# Side chain by side chain: a minibinder for a YruB-family protein

The target is a YruB-family glutaredoxin-like protein from Acetoanaerobium noterae.

Target sequence: MKKVIVYTTSTCPHCINAKKFLKQEGISFEDRDVNTNPIARDEYAKLNVKGVPTFVIGDEVIEGFNEQKIKSLLDYFVISCPSCKARMRVPKNKGQIKVSCKKCETQFLVNTNK

Starting minibinder: SIRGFLDSAVARVKQSDVFQPRKKRVKLRAAGADDRTGLVTYELTAPPDGFAAAKITNAIPASDFPDEDALVRYIEDVIKDFVDN

Folding the sequences together gives this model.
């Protein structure tokens, strides 16, 4: 399991967009504001990076906001039920699986080897 | 038999340090085995935080797994990816 940590400032437009994206995709994250949190400021300084947002996912440091790179580091896909649009996680790299949405009981196939 | 292979692997997963801490959130079931196709089927149900609960059903060739340990690790990886993220 990989935790998503984001180093941000409160007024940074790219940080605002990054957090909106994470919420939209249902990606759990911890927001660490480097101006208001002295522990976060110390951590950020040790990363030796240039600016915000900066992501830490597992052992990987990602400077800036890159949706494709962030998604590639997660161990799961986020999908929507084709019937009720409820968001669900599915594992990566498990072949073709059948998913039953427990909200509406729709069953559908997912190819997890993307 | 391939059903015995599946049953043994699922039993080991249920006793593992991957499943035990999550046993109130996760349901795991040995759902079937078909000697004609060589497929074994497991089901996993979990409501991960921030997502709708889902049941996944996966039929996989028993021959994809050289030993029981390989099938145990496969199912454990699914639990970690499905529940913890």
């Amino acid at each position: 399991m990989k935790k998503v940590i984001v180093y941000t400032t409160s007024t940074c437009p790219h940080c605002i967009n990054a957090k909106k994206f994470l919420k939209q995709e249902g990606i759990s994250f911890e927001d660490r504001d480097v101006n208001t949190n002295p522990i976060a400021r110390d951590e950020y300084a040790k990363l030796n990076v240039k600016g915000v947002p900066t992501f830490v996912i597992g052992d990987e440091v990602i400077e800036g906001f890159n949706e494709q790179k962030i998604k590639s580091l997660l161990d799961y896909f986020v999908i929507s039920c084709p019937s009720c649009k409820a968001r669900m996680r599915v594992p990566k790299n498990k072949g073709q699986i059948k998913v039953s949405c427990k909200k509406c009981e729709t069953q559908f196939l997912v190819n997890t080897n993307k | 038999s391939i059903r015995g292979f599946l049953d043994s692997a699922v039993a080991r997963v249920k006793q593992s340090d991957v499943f035990q801490p999550r046993k109130k959130r996760v349901k795991l079931r040995a759902a079937g085995a078909d000697d004609r196709t060589g497929l074994v089927t497991y089901e996993l149900t979990a409501p991960p935080d921030g997502f709708a609960a889902a049941k996944i059903t996966n039929a996989i060739p028993a021959s994809d797994f050289p030993d029981e340990d390989a099938l145990v690790r496969y199912i454990e990886d699914v639990i970690k990816d499905f529940v913890d993220n």

All structures and outcomes here are computed predictions, not laboratory measurements.

## Helix 3 beside target Asp75

The predicted affinity conferred by mutating binder Asp81 to Ala exceeds that of the starting design. Asp81, in helix 3, sits close to another negative charge, target Asp75. Alanine still touches that residue and also meets target Pro91, so relief of repulsion is a likely explanation. Binder Asp49 also gains a salt bridge to target Arg89. This variant becomes the template, the design on which further mutations are made.

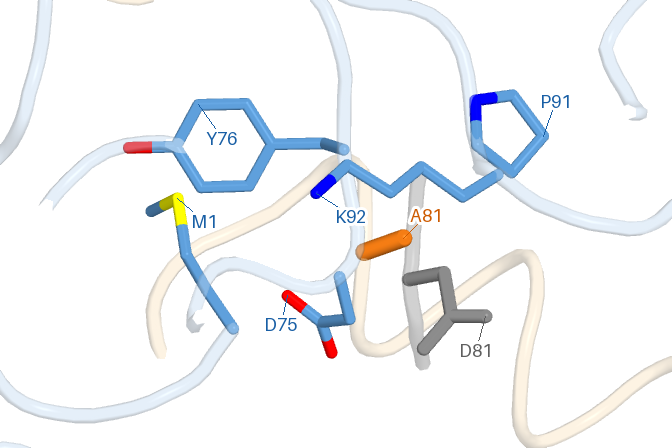
Asp81 to Ala, with the old side chain gray, the new one orange, and target residues including Asp75 and Pro91 blue. Throughout, dashed lines are the polar contacts of just the one model drawn; the description keeps to bonds found in a majority of the models.

## Strand 3 and the helices

Once Ala54 to Tyr and Thr57 to Tyr are made, the modelled interaction is severely undermined. In the template, these strand 3 residues rest against target Met88 and Lys98, respectively. The variant has no reliable placement, so crowding by either ring is only a guess.

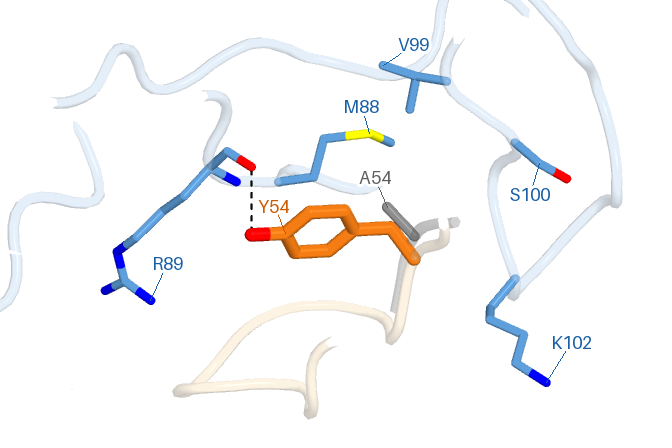
Ala54 to Tyr near target Met88, Val99 and Lys102.

Asn58 to Ile is predicted to be affinity-neutral. Both side chains lie against target Ile97, and contacts gained elsewhere may offset others lost, including binder Asp49's salt bridge. The template is unchanged.

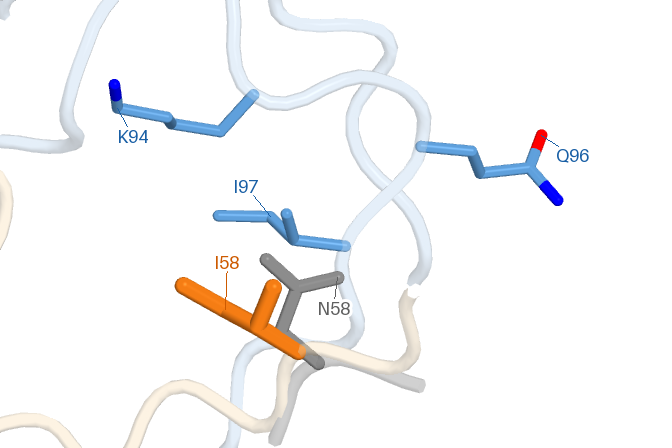
Asn58 to Ile beside target Lys94, Gln96 and Ile97.

With Ser8 to Glu, the expected affinity roughly equals the template's. Neither residue makes lasting contact with the target from this spot in helix 1.

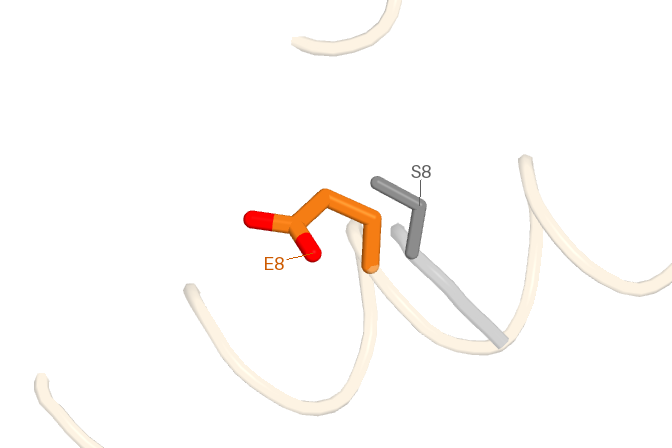
Ser8 to Glu, with no target residue near enough to draw.

Making Ala54 to Glu and Lys80 to Ile greatly weakens the predicted interaction, leaving no dependable binding mode. A charge beside the nonpolar target Met88 could be costly, though the change at binder Lys80, whose backbone bonds to target Met1, may contribute.

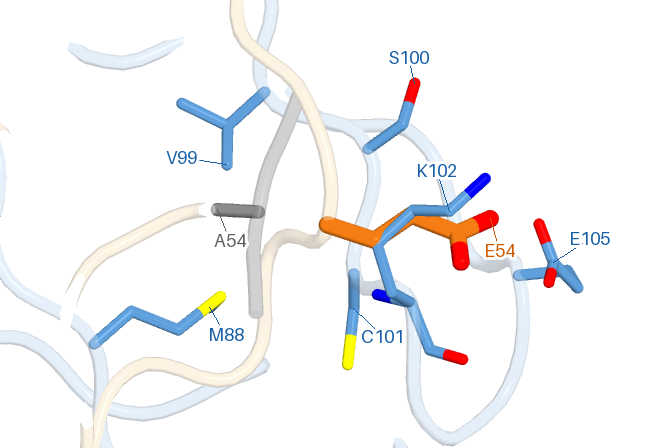
Ala54 to Glu, overlaid on the template's pose, near target Met88, Val99 and Lys102.

Ala54 to Val with Tyr74 to Trp counts as affinity-enhancing in the prediction. Valine keeps the contact with target Met88 and reaches target Val99, suggesting room for a modest hydrophobic group. In helix 3, tryptophan stays against target Lys94 but loses tyrosine's hydrogen bond to its backbone, while binder Asn58 gains one. Either mutation could be responsible, and both enter the template.

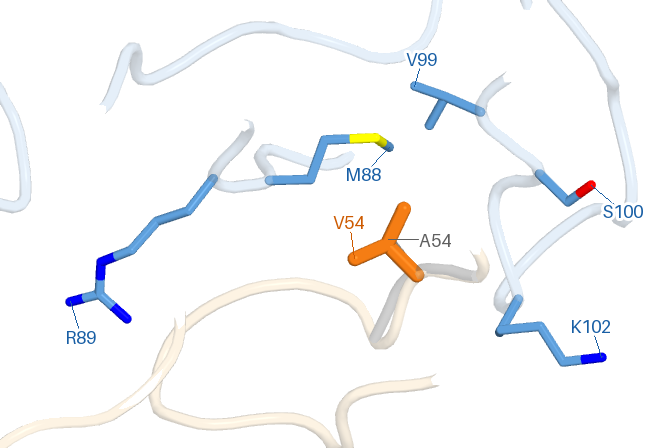
Ala54 to Val beside target Met88 and Val99.

## The loops and the target's Arg87 to Lys94 stretch

The computed affinity conferred by Phe51 to Glu, Trp74 to Tyr and Asp84 to Glu falls far below the template's, and the binder cannot be placed with confidence. Binder Phe51 ordinarily nestles among target Gly26, Val78, Arg87, Met88 and Arg89. Losing that nonpolar packing is a plausible cause, but the other mutations cannot be excluded.

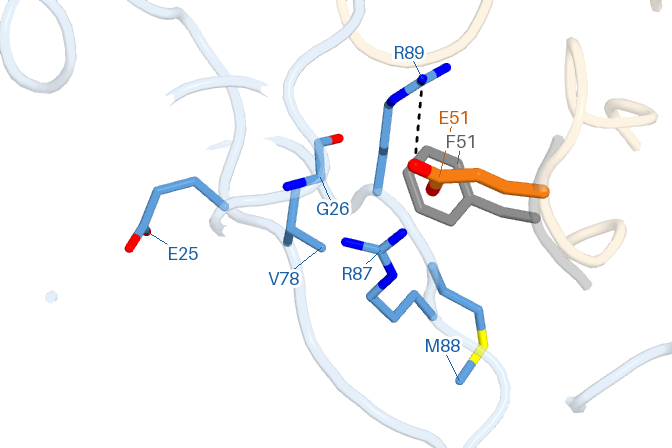
Phe51 to Glu among target Gly26, Val78, Arg87 and Arg89.

Once Ala53 to Asp, Lys80 to Glu and Phe82 to Leu are made, the modelled interaction is preserved, and the template stays. Binder positions 53 and 80 bond to target Lys102 and Met1 through the backbone, which may explain their tolerance. Leucine keeps phenylalanine's contacts with target Arg89 and Val90, though not Pro91.

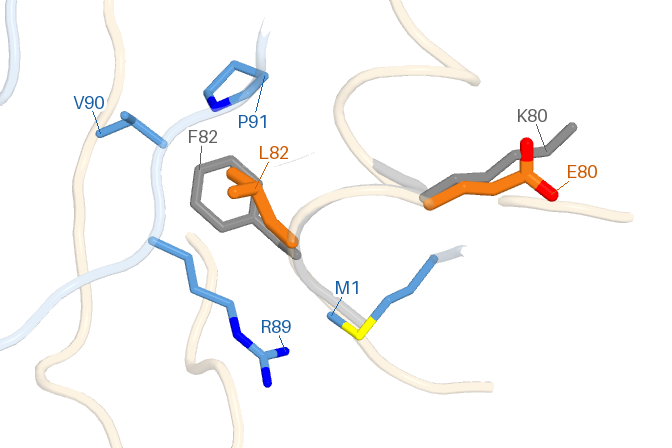
Phe82 to Leu and Lys80 to Glu, with target Met1, Arg89, Val90 and Pro91.

Asn58 to Trp with Trp74 to Ala is predicted to be strongly affinity-reducing. Tryptophan at 58 touches target Pro91 and Ile97 but gives up hydrogen bonds to the backbone of target Lys94 and Gln96. Alanine at 74 no longer reaches target Lys94, and binder Asp77 loses its salt bridge to that lysine. Together, the mutations seem to loosen this whole corner.

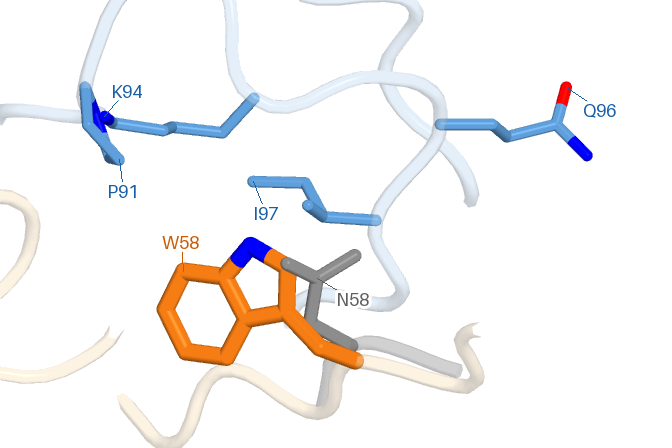
Asn58 to Trp near target Pro91, Lys94, Gln96 and Ile97.

The expected affinity with Phe51 to Leu, Phe82 to Leu and Asp84 to Pro exceeds the template's. Leu51 retains the ring's partners except target Gly26, Leu82 covers target Arg89 through Pro91, and Pro84 settles against target Met1, which aspartate only grazed. Leu82 has already appeared in a neutral variant, hinting that the other two matter more, but none is tested alone. All three join the template.

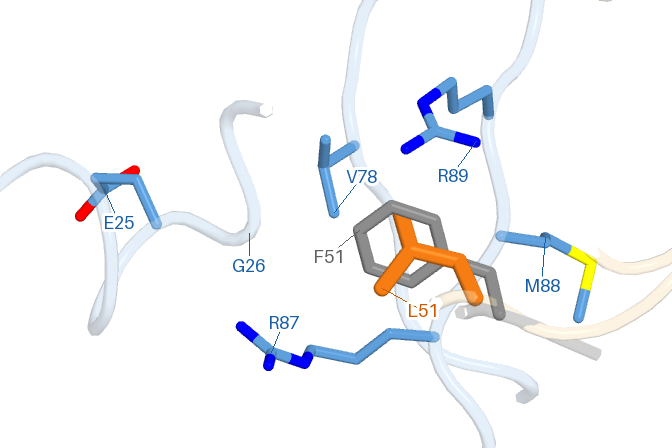
Phe51 to Leu among target Val78, Arg87, Met88 and Arg89.

Once Leu82 to Lys is made, the predicted interaction is badly undermined, and no trustworthy pose emerges. Lysine probably brings a poorly hydrated charge to the nonpolar target Val90 and Pro91, next to the like-charged target Arg89.

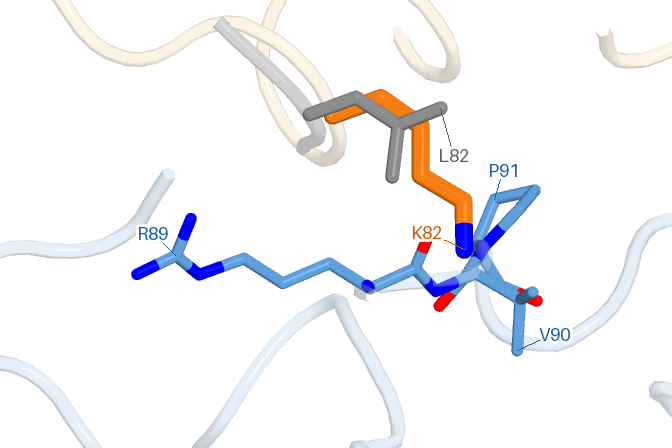
Leu82 to Lys, overlaid on the template's pose, beside target Arg89, Val90 and Pro91.

Asp49 to Gln, Leu51 to Gln and Val78 to Met together register as affinity-reducing in the prediction. Gln49 loses the salt bridge to target Arg89. Gln51 gains hydrogen bonds to target Gly26 and Arg89 but leaves target Val78. Binder Met78 keeps valine's contacts with target Pro91 and Lys94, while binder Asp77 loses its salt bridge. The new bonds apparently fail to repay the losses.

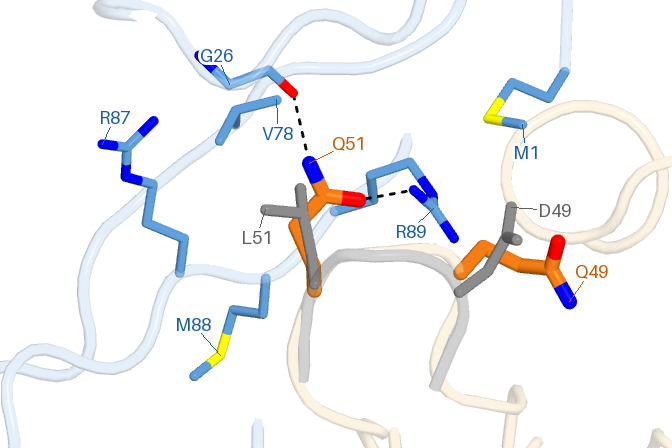
Leu51 to Gln and Asp49 to Gln near target Gly26, Val78 and Arg89.

The computed affinity conferred by Asp49 to Tyr, Leu51 to Phe and Lys55 to Tyr trails the template's. Tyr49 cannot form the salt bridge to target Arg89, Phe51 regains target Gly26, and Tyr55 keeps the backbone bond to target Ser100. The missing charge pair or the bulkier residue at 51 may be responsible.

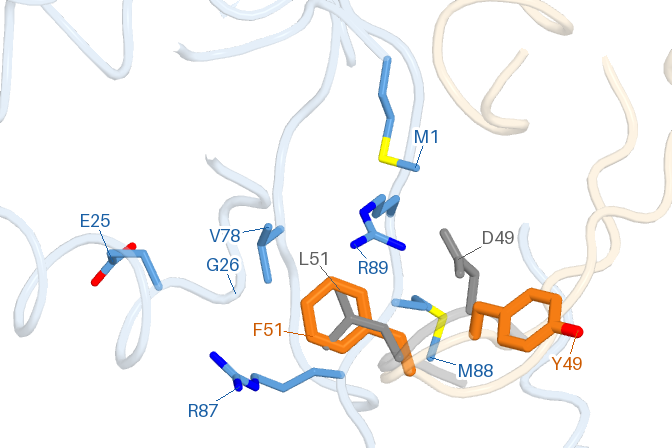
Leu51 to Phe and Asp49 to Tyr near target Gly26, Val78 and Arg89.

## Along helix 3 and strand 3

With Lys80 to Glu and Ala81 to Ser in place, the modelled interaction holds at the template's level. The backbone bond from position 80 to target Met1 survives the charge reversal. Serine, small and uncharged like alanine, still fits against target Asp75 and Pro91.

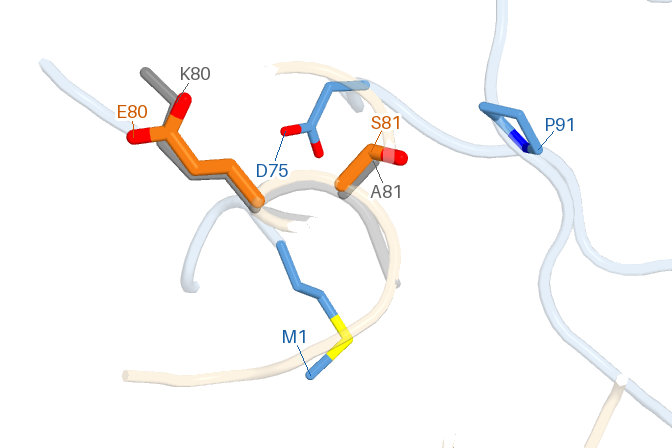
Ala81 to Ser and Lys80 to Glu beside target Met1, Asp75 and Pro91.

The combination of Leu51 to Phe, Trp74 to Tyr and Lys80 to Glu is predicted to reduce affinity. The contacts do not explain this, since Phe51 adds target Gly26 and Tyr74 adds a hydrogen bond to target Lys94. Glu80 appears in neutral variants, so suspicion falls on positions 51 and 74.

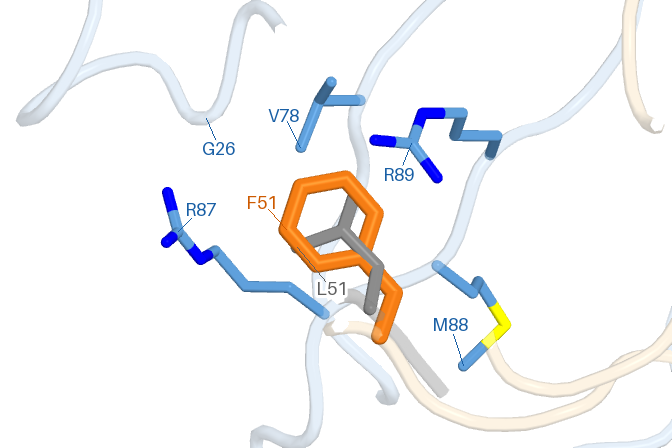
Leu51 to Phe among target Gly26, Val78 and Met88.

The expected affinity with Thr57 to Trp about equals the template's. The backbone bond to target Lys98 persists, and the ring spreads to target Ser100 and Gln107 without evident benefit. This tolerance for bulk suggests that Tyr54 is the greater problem in the earlier variant with tyrosines at 54 and 57.

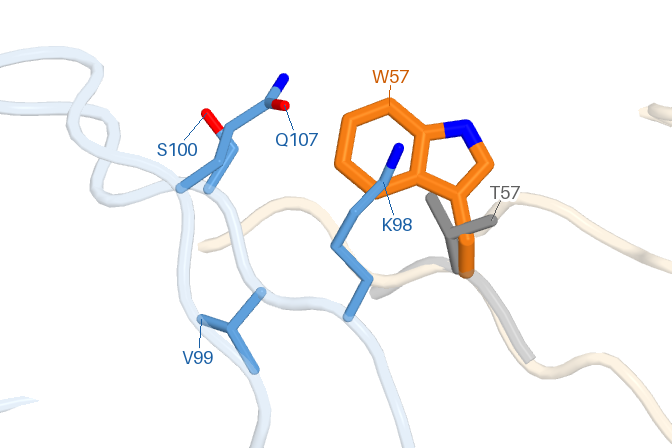
Thr57 to Trp beside target Lys98, Ser100 and Gln107.

Once Leu82 to Ile is made, the predicted interaction is preserved, and the template keeps leucine. The two similarly hydrophobic isomers both cover target Arg89, Val90 and Pro91.

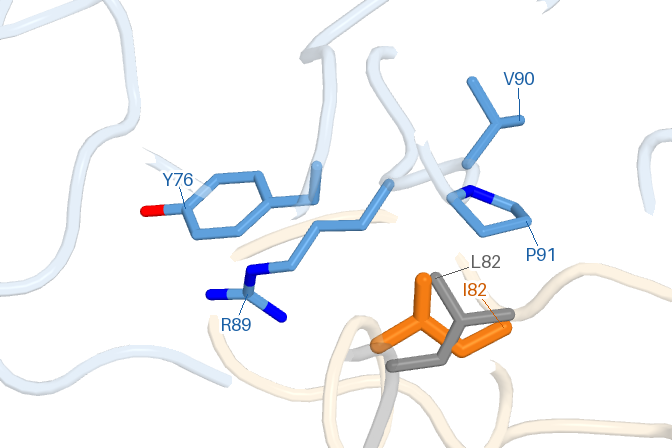
Leu82 to Ile beside target Arg89, Val90 and Pro91.

Asp49 to Glu, Leu82 to Trp and Pro84 to Tyr are computed to reduce affinity sharply. Glu49 keeps its charge yet loses the salt bridge to target Arg89. Trp82 bonds to that arginine's backbone but leaves target Val90, while Tyr84 touches target Met1 and Lys3. The larger side chains may fit poorly, though no single one can be blamed.

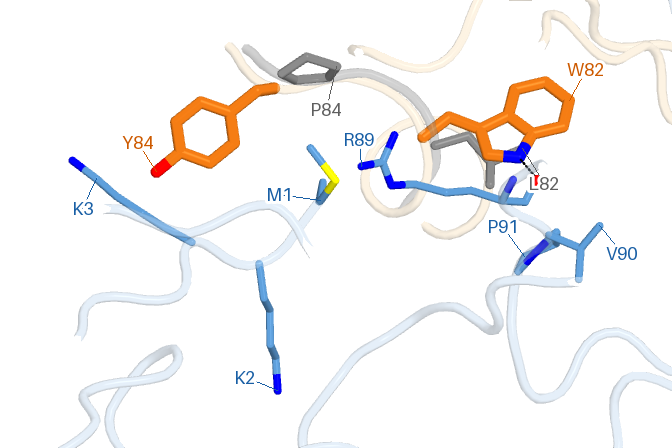
Leu82 to Trp and Pro84 to Tyr near target Met1, Lys3, Arg89 and Pro91.

## What this target wants from a binder

The best design carries Phe51 to Leu, Ala54 to Val, Tyr74 to Trp, Asp81 to Ala, Phe82 to Leu and Asp84 to Pro. Its predicted binding is far better than the starting design's, and its interface is modelled with confidence.

Final sequence: SIRGFLDSAVARVKQSDVFQPRKKRVKLRAAGADDRTGLVTYELTAPPDGLAAVKITNAIPASDFPDEDALVRWIEDVIKALVPN

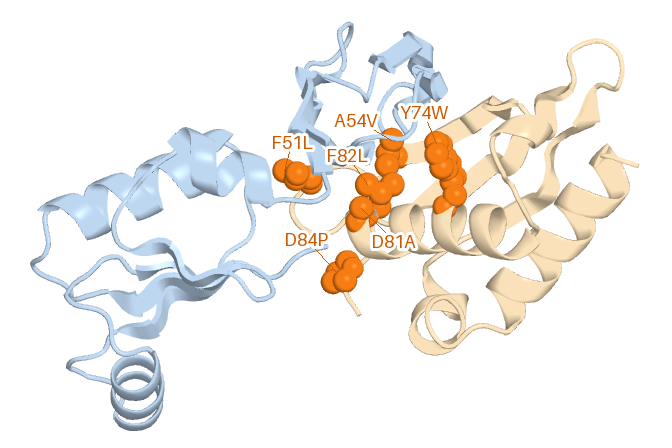
The final complex, with the target pale blue, the binder pale orange, and side chains that differ from the start as orange spheres.

The predictions favor a binder whose residues 52, 53, 55 and 57 form backbone hydrogen bonds with target Arg87, Lys102, Ser100 and Lys98. Around these, they favor moderately sized hydrophobic side chains: leucine at 51 against target Val78 and Met88, valine at 54 against target Met88, and leucine or isoleucine at 82 over target Val90 and Pro91. Binder position 81 does best small and uncharged.

The preferred design also surrounds target Lys94 with binder Asn58, Trp74 and Asp77, pairs binder Asp49 with target Arg89, and rests binder Pro84 on target Met1. Many of these preferences come from combined mutations, so their individual shares are uncertain.

The predictions argue most directly against aspartate at binder position 81 and lysine at 82. More tentatively, they disfavor polar residues at 51, bulky or charged ones at 54, and trading the contacts with target Arg89 or Lys94 for large rings.